Client: The target is a UPF0033 domain-containing protein from Synechococcus, and the binder is an antibody Fv.

Target sequence: MDNTIGLDLRGVPCPLNAIRCQLALEKLAVGEGLRVKLDCGEPLESVVNQFLAAGQQVDVEASSAQEATVLITRLSP

Starting binder: VH: EVQLVQSGAEVKKPGSSVKVSCKASGGTSEVYSISWVRQAPGQGLEWMGVILPNVGLKNYAQKFQGRVTITADESTSTAYMELSSLRSEDTAVYYCARSANIKLQNVRMDYWGQGTLVTVSS VL: NFMLTQPHSVSESPGKTVTISCTRSSGGIGRVGVQWYQQRPGSAPTTVIYDDNKRPSGVPDRFSGSIDSSSNSASLTISGLKTEDEADYYCQSSESSTLYAVFGGGTKLTVL

Backbone model:
Amino acid sequence: MDNTIGLDLRGVPCPLNAIRCQLALEKLAVGEGLRVKLDCGEPLESVVNQFLAAGQQVDVEASSAQEATVLITRLSP
Amino acid sequence: EVQLVQSGAEVKKPGSSVKVSCKASGGTSEVYSISWVRQAPGQGLEWMGVILPNVGLKNYAQKFQGRVTITADESTSTAYMELSSLRSEDTAVYYCARSANIKLQNVRMDYWGQGTLVTVSS
Amino acid sequence: NFMLTQPHSVSESPGKTVTISCTRSSGGIGRVGVQWYQQRPGSAPTTVIYDDNKRPSGVPDRFSGSIDSSSNSASLTISGLKTEDEADYYCQSSESSTLYAVFGGGTKLTVL
Repeated sequence: MDNTIGLDLRGVPCPLNAIRCQLALEKLAVGEGLRVKLDCGEPLESVVNQFLAAGQQVDVEASSAQEATVLITRLSP
Repeated sequence: EVQLVQSGAEVKKPGSSVKVSCKASGGTSEVYSISWVRQAPGQGLEWMGVILPNVGLKNYAQKFQGRVTITADESTSTAYMELSSLRSEDTAVYYCARSANIKLQNVRMDYWGQGTLVTVSS
Repeated sequence: NFMLTQPHSVSESPGKTVTISCTRSSGGIGRVGVQWYQQRPGSAPTTVIYDDNKRPSGVPDRFSGSIDSSSNSASLTISGLKTEDEADYYCQSSESSTLYAVFGGGTKLTVL
């Protein structure tokens, strides 16, 4: 339940933000999570779309006009 | 308590477009989704698409790709569904539905608008 | 993509229990949440079950939801049937990899 790693990627441009999310997620077991702060716009859209397409669970927990917090839960290797 | 109020009934000619609005009130969540669902007379519910306004994500059912456009104006808490190239079989009640729980793999529809009848006839 | 299949209609007497099934054609039904909606004639749908087995506030506990992984189906069970339960019922679920929802064909419940 509580093995969730935090990652602050505000100010990190695409594709480096998605790469860092992927590397962090690869260190987690199935069912564990990565909580990421992202700039809204292309950074948020790119990360969300990549991990949904990869079969992971993606939840948007908070957002404003400038930033969002996303929880990515690993569902597949 | 979230309430969704939709725009009024419309009568349209074949080949035209319709744009239905869905205004939310009473919501406290900044993160939400709006789905559009239609129901032809005597028929079941048919999902058309979804938007997450503050994230900018959207998706459409394949049947409506190319004819439907879902948009939102966060400043007025209003979502819109526009359906183009209308045909008589597009006659239906169109519903908006909102969820405050954003699991992107699980499109929930927690609150429903009252529905908007769109009649397409010549 | 997948389909959700429901019986066309079911009927049962007041006070009895009815179960409405919802079978998923591909992908595991338990992988994403299943919702159930009630629609009375002339009215918008309302949610009676979400996330497989949870009830929104105001929905009586005689409504319950369950998942059967072996048959790849969900069920809505209504006990202590009342005449006001007469309505159409729709199950709904989602694709796990995209924002995409699918409704079942709907089940007309008649309370005789």

Where does the antibody sit?

Consultant: Along the target strand from Gln57 to Ser63, and against a neighbouring helix bearing Leu44, Glu45, Val48 and Leu52. All structures and outcomes here are computed predictions, not measurements. HC and LC mark the binder's heavy and light chains, each numbered sequentially; residues without a chain label are the target's.

Client: Does tyrosine in place of HC Val31, with phenylalanine in place of LC Ser97, help, hurt or make no difference?

Consultant: HC Val31 rests against Val60 and Ala62, while LC Ser97 grazes Leu52 and Ala53. The pair is predicted to hurt. The mutant has no reliable pose, and neither substitution can be blamed alone.

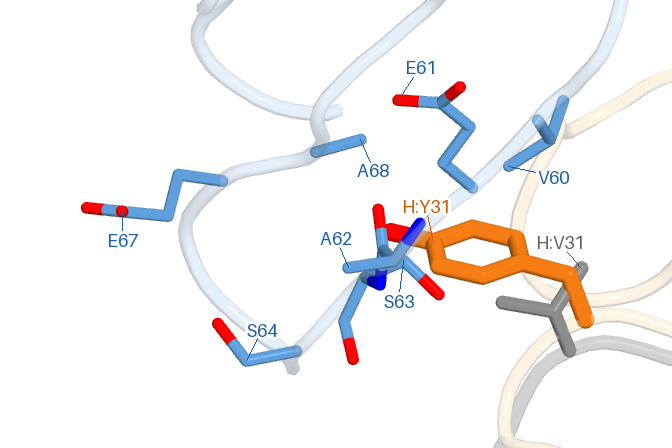
Tyrosine (orange) in place of HC Val31 (gray), overlaid on the earlier pose, with target residues including Val60 and Ala62 in blue. The close-ups each come from a single predicted structure, whose polar contacts are dashed; the text goes by what most predictions agree on, which may be fewer bonds.

Client: With threonine in place of HC Leu57, should we expect improvement?

Consultant: The leucine lies against Glu45 and Val48 on the helix. No, expect a decline. The new pose is uncertain, but shorter, more polar threonine may cover Val48 less well.

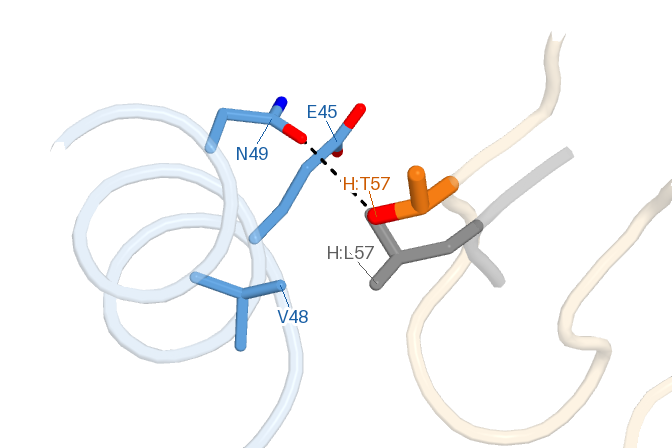
Threonine in place of HC Leu57, near Glu45, Val48 and Asn49.

Client: Is a mutant with tyrosine in place of both HC Val31 and HC Gln105 predicted to bind less well than the current lead?

Consultant: HC Val31 meets Val60 and Ala62; HC Gln105 touches Leu52 and Gln57 and hydrogen-bonds to the backbone of Gln56 and Val58. Yes, it is predicted to bind less well. No dependable pose emerges to show which ring is responsible.

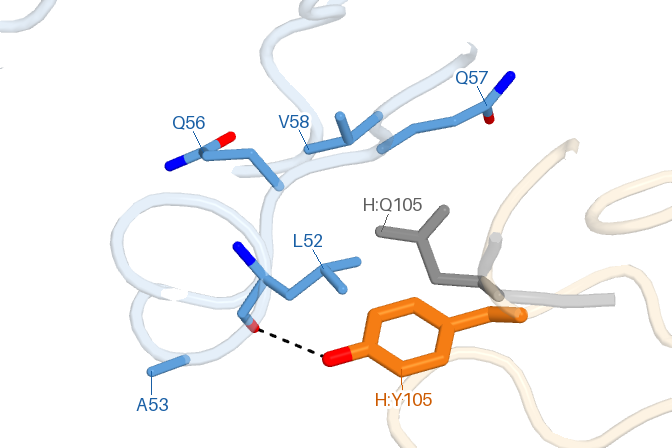
Tyrosine in place of HC Gln105, near Leu52, Gln56, Gln57 and Val58.

Client: Is threonine in place of HC Gln105, alone, an improvement?

Consultant: The glutamine reaches the backbone of Gln56 and Val58 with its amide. No, the prediction is a regression. The mutant cannot be placed confidently, though threonine is plausibly too short to make those bonds.

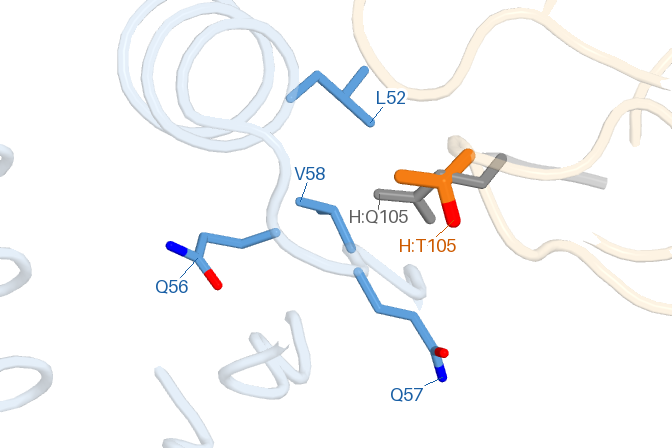
Threonine in place of HC Gln105, near Leu52, Gln56 and Val58.

Client: What is your estimate for arginine in place of HC Ile102 plus tryptophan in place of HC Leu104?

Consultant: HC Ile102 touches Val60. HC Leu104 nestles among Val48, Leu52, Val58 and Val60, pairing its backbone with Val58. The combination is expected to impair binding. Tryptophan may overfill that hollow, but the pose is unreliable and the two effects are inseparable.

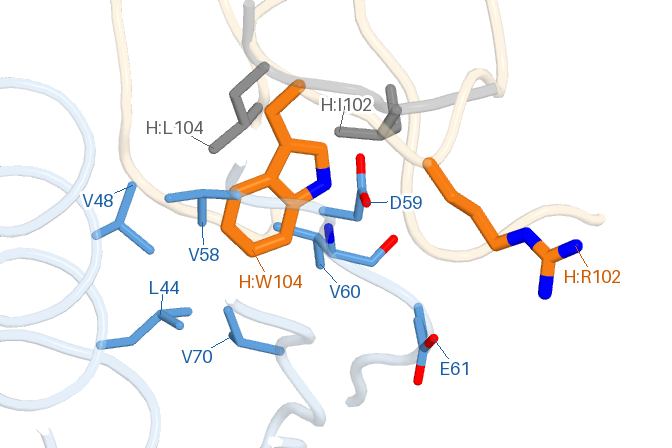
Arginine in place of HC Ile102 and tryptophan in place of HC Leu104, overlaid on the earlier pose near Val48, Val58 and Val60.

Client: How would you rate aspartate in place of HC Leu57?

Consultant: That leucine covers Glu45 and Val48. The substitution is predicted to hurt, so the starting design remains the current lead. No clear pose results, but an acid would probably repel Glu45 and, like threonine, give up hydrophobic contact.

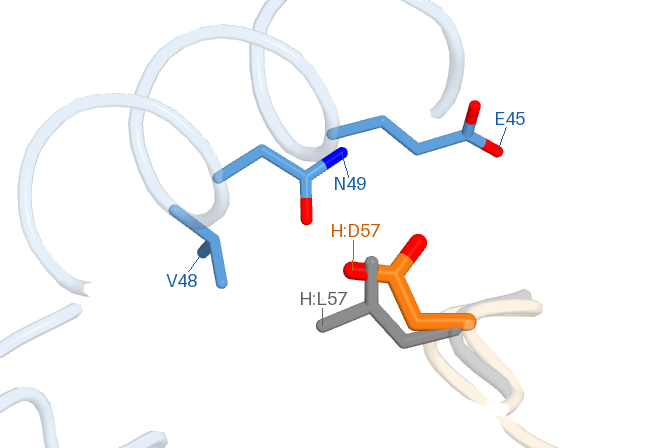
Aspartate in place of HC Leu57, overlaid on the earlier pose near Glu45 and Val48.

Client: If we introduce lysine in place of HC Ile102, should we expect the binder to improve?

Consultant: The isoleucine leans only on Val60. Yes, a large improvement is expected, and this becomes the current lead. Lysine lies along Val60 and Glu61, forms a backbone-to-backbone hydrogen bond with Val60, and also bonds to the Glu61 backbone. Its flexible, unbranched chain may let the third HC loop settle against the strand; no salt bridge appears.

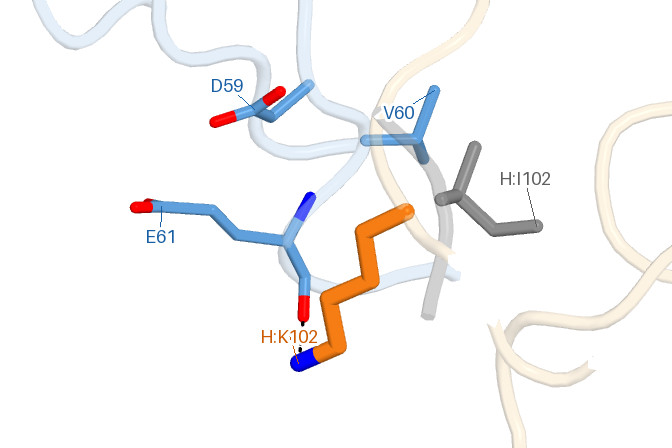
Lysine in place of HC Ile102, near Asp59, Val60 and Glu61.

Client: Is arginine in place of HC Glu30 predicted to weaken binding relative to that lead?

Consultant: The glutamate just brushes Ser63. Yes, predicted binding is far weaker. Arginine lies against Ser63 and Ser64, but HC Val31 loses Ala62 and HC Asn54 loses its hydrogen bond to Ser63. The long, positive side chain may displace its neighbours.

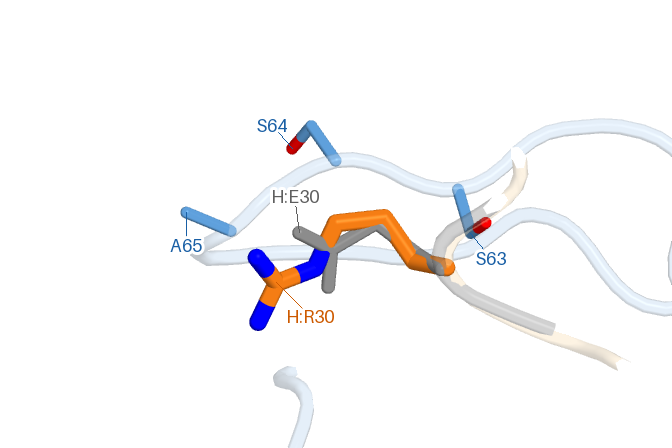
Arginine in place of HC Glu30, with the old binder overlaid on the new pose near Ser63, Ser64 and Ala65.

Client: Does arginine in place of HC Lys103 represent an improvement?

Consultant: In the current lead, that lysine rests on Gln57. Yes, a predicted improvement, and it is carried forward. Arginine hydrogen-bonds to Gln57 and forms a salt bridge with Asp59, probably because its broad guanidinium group can span both. Elsewhere, HC Val55 gains contact with Val60, and HC Asn54 now bonds to Ser63 through its own backbone.

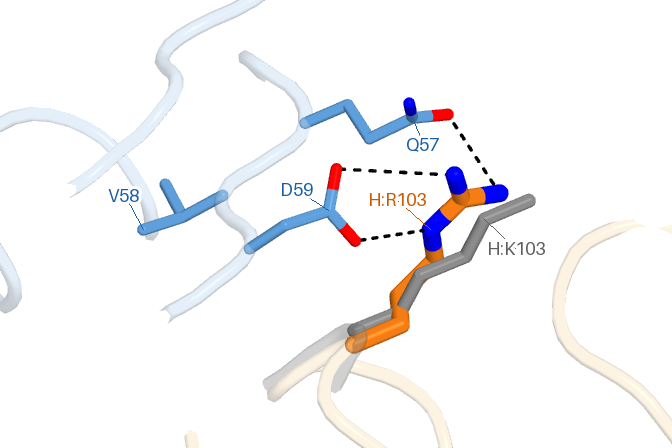
Arginine in place of HC Lys103, near Gln57, Val58 and Asp59.

Client: Is leucine in place of LC Ser97 expected to improve, impair or maintain binding?

Consultant: The serine skims Leu52 and Ala53. Leucine is expected to impair binding severely. It contacts Gly55, while HC Val31 loses Ala62, HC Asn54 its bond to Ser63, and HC Leu57 its contact with Glu45. Such scattered losses suggest the whole antibody shifts.

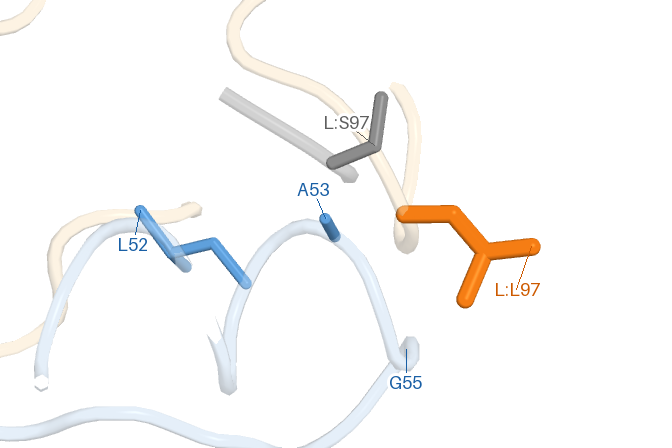
Leucine in place of LC Ser97, near Leu52, Ala53 and Gly55.

Client: Rate alanine in place of HC Val31: helpful, harmful or neutral?

Consultant: The valine sits against Val60 and Ala62. Harmful, by prediction. Alanine only grazes Val60 and Ser63; HC Asn54 also loses its Ser63 bond, and HC Val55 leaves Val60. A lone methyl group seems too small to support this part of the interface.

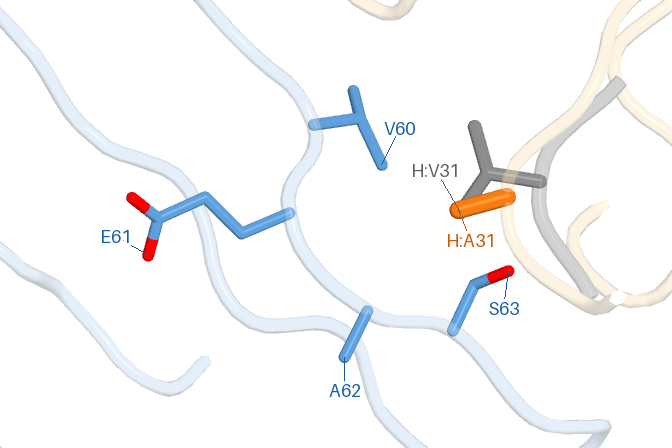
Alanine in place of HC Val31, near Val60, Ala62 and Ser63.

Client: Should we expect a gain from glycine in place of HC Arg103?

Consultant: The arginine bonds to Gln57 and pairs with the charge of Asp59. No, expect a steep decline. Glycine offers only a backbone hydrogen bond to Asp59, and HC Val55 loses Val60. Removing the side chain's interactions is the likely cost, perhaps compounded by a floppier loop.

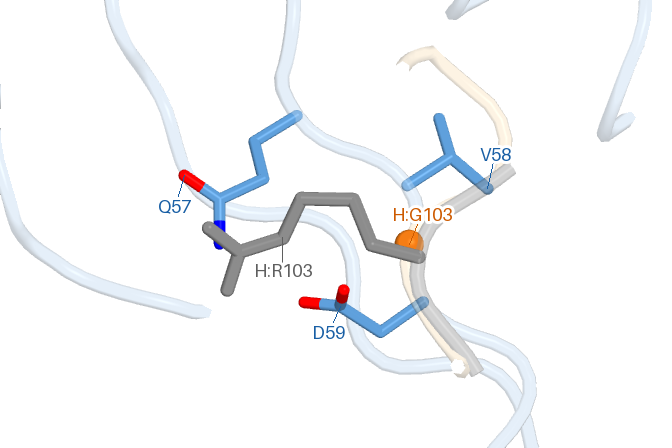
Glycine in place of HC Arg103, near Gln57, Val58 and Asp59.

Client: Is the mutant with tyrosine in place of HC Leu104 expected to bind less well?

Consultant: The leucine fills the space between Val48, Leu52, Val58 and Val60. Yes, far less well in the prediction. There is no trustworthy pose, but a rigid ring with a polar tip probably fits that nonpolar hollow poorly.

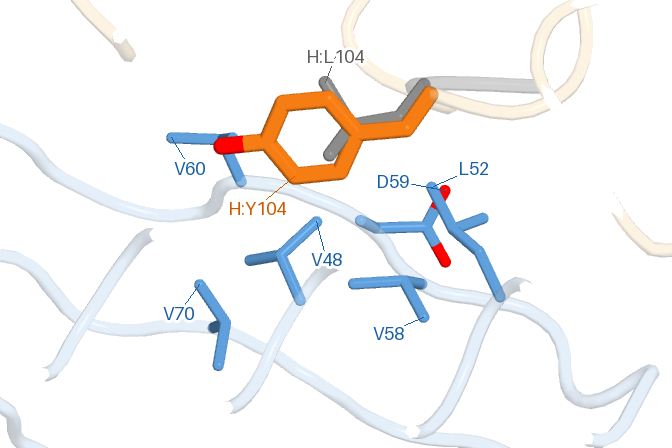
Tyrosine in place of HC Leu104, near Val48, Leu52, Val58 and Val60.

Client: Is glutamine in place of HC Glu30 an improvement?

Consultant: The glutamate now lightly touches Ala62 and Ser63. No; modelled binding is neither better nor worse, and the current lead stays. Glutamine merely brushes Ser63, suggesting that the glutamate's charge contributes little.

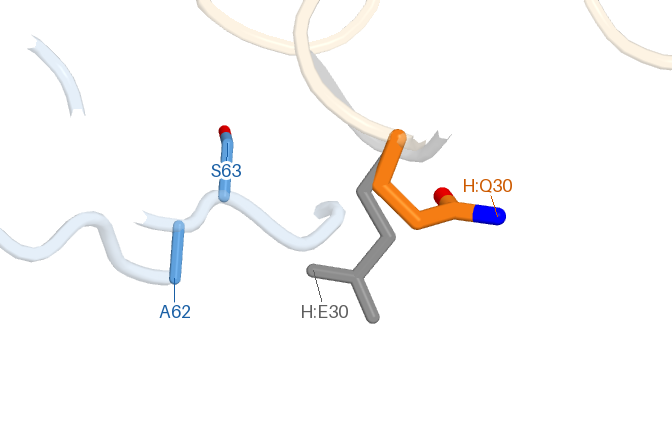
Glutamine in place of HC Glu30, near Ala62 and Ser63.

Client: Estimate the effect of aspartate in place of HC Glu30 with methionine in place of LC Leu99.

Consultant: The glutamate skims Ala62 and Ser63; the leucine has no lasting target contact. The pair is predicted to improve binding, and both are carried forward. Aspartate rests on Ser63 and hydrogen-bonds to its backbone, while methionine grazes Leu52. HC Asn54 gains a bond to the Ser63 backbone and contact with Ser64, though HC Val55 loses Leu44. The shorter acid may fit the strand's end better, but neither substitution can take sole credit.

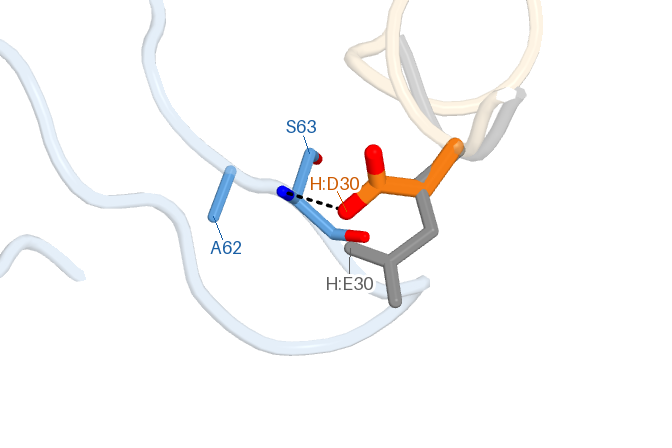
Aspartate in place of HC Glu30, near Ala62 and Ser63.

Client: How do you rate alanine in place of HC Lys102 with tryptophan in place of HC Leu104?

Consultant: The lysine bonds to the backbone of Val60 and Glu61; the leucine fills the hollow and bonds to Val58. The pair is predicted to hurt badly. No reliable pose explains it. Crowding by tryptophan would fit the other aromatic mutants at HC 104, but losing the lysine may also matter.

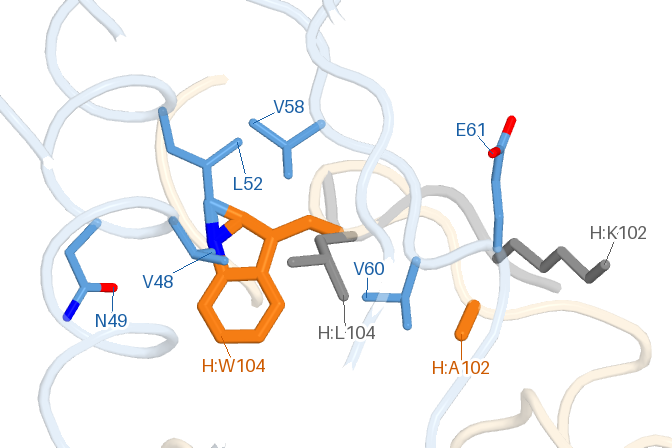
Alanine in place of HC Lys102 and tryptophan in place of HC Leu104, near Val48, Leu52, Val58, Val60 and Glu61.

Client: With leucine in place of HC Gln105, should we expect the binder to improve?

Consultant: The glutamine contacts Leu52 and Gln57 and bonds to the backbone of Gln56 and Val58. No, expect a large decline. Leucine keeps only the Leu52 contact. Its side chain cannot hydrogen-bond, and together with the threonine result this suggests that both reach and an amide matter.

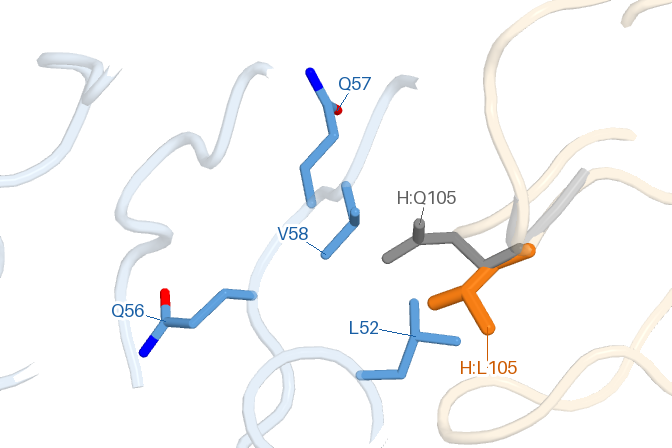
Leucine in place of HC Gln105, near Leu52, Gln56, Gln57 and Val58.

Client: Is glycine in place of HC Asp30, with tyrosine in place of LC Ser97, predicted to weaken binding?

Consultant: The aspartate bonds to the Ser63 backbone; the serine brushes Leu52 and Ala53. No, the mutant is predicted to bind about as well, and the current lead stays. Tyrosine grazes the same helix residues, glycine makes no stable contact, and HC Asn54 loses Ser64 and its bond to the Ser63 backbone. The contacts do not explain why those losses cost so little.

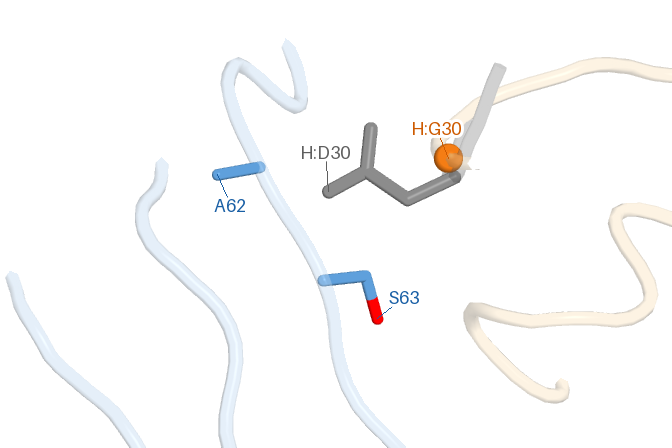
Glycine in place of HC Asp30, near Ala62 and Ser63.

Client: Which design is best overall?

Consultant: The one combining HC Asp30, HC Lys102, HC Arg103 and LC Met99. It is predicted to bind far better than the start, with a confidently modelled interface.

Its sequence: VH: EVQLVQSGAEVKKPGSSVKVSCKASGGTSDVYSISWVRQAPGQGLEWMGVILPNVGLKNYAQKFQGRVTITADESTSTAYMELSSLRSEDTAVYYCARSANKRLQNVRMDYWGQGTLVTVSS VL: NFMLTQPHSVSESPGKTVTISCTRSSGGIGRVGVQWYQQRPGSAPTTVIYDDNKRPSGVPDRFSGSIDSSSNSASLTISGLKTEDEADYYCQSSESSTMYAVFGGGTKLTVL

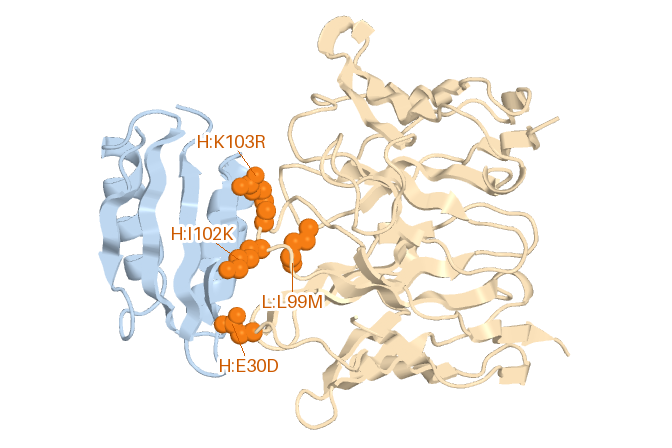
The final complex, with the target pale blue, the binder pale orange and the side chains that differ from the start as orange spheres.

Client: What does this target want from a binder?

Consultant: The predictions favor a third HC loop that runs along the target strand and bonds to its backbone. That means lysine at HC 102 beside Val60 and Glu61, arginine at HC 103 for Gln57 and Asp59, leucine at HC 104 in the hollow between helix and strand, and glutamine at HC 105 reaching Gln56 and Val58.

Around that core, they favor medium-sized hydrophobic side chains: valine at HC 31 and leucine at HC 57. Aspartate at HC 30 and methionine at LC 99 are favored as a pair, although HC 30 appears fairly tolerant.

They argue against aromatic rings at HC 104, removing the amide at HC 105, glycine at HC 103, alanine at HC 31, and short polar or acidic residues at HC 57. They also disfavor arginine at HC 30 and leucine at LC 97, where a new local contact comes with losses elsewhere.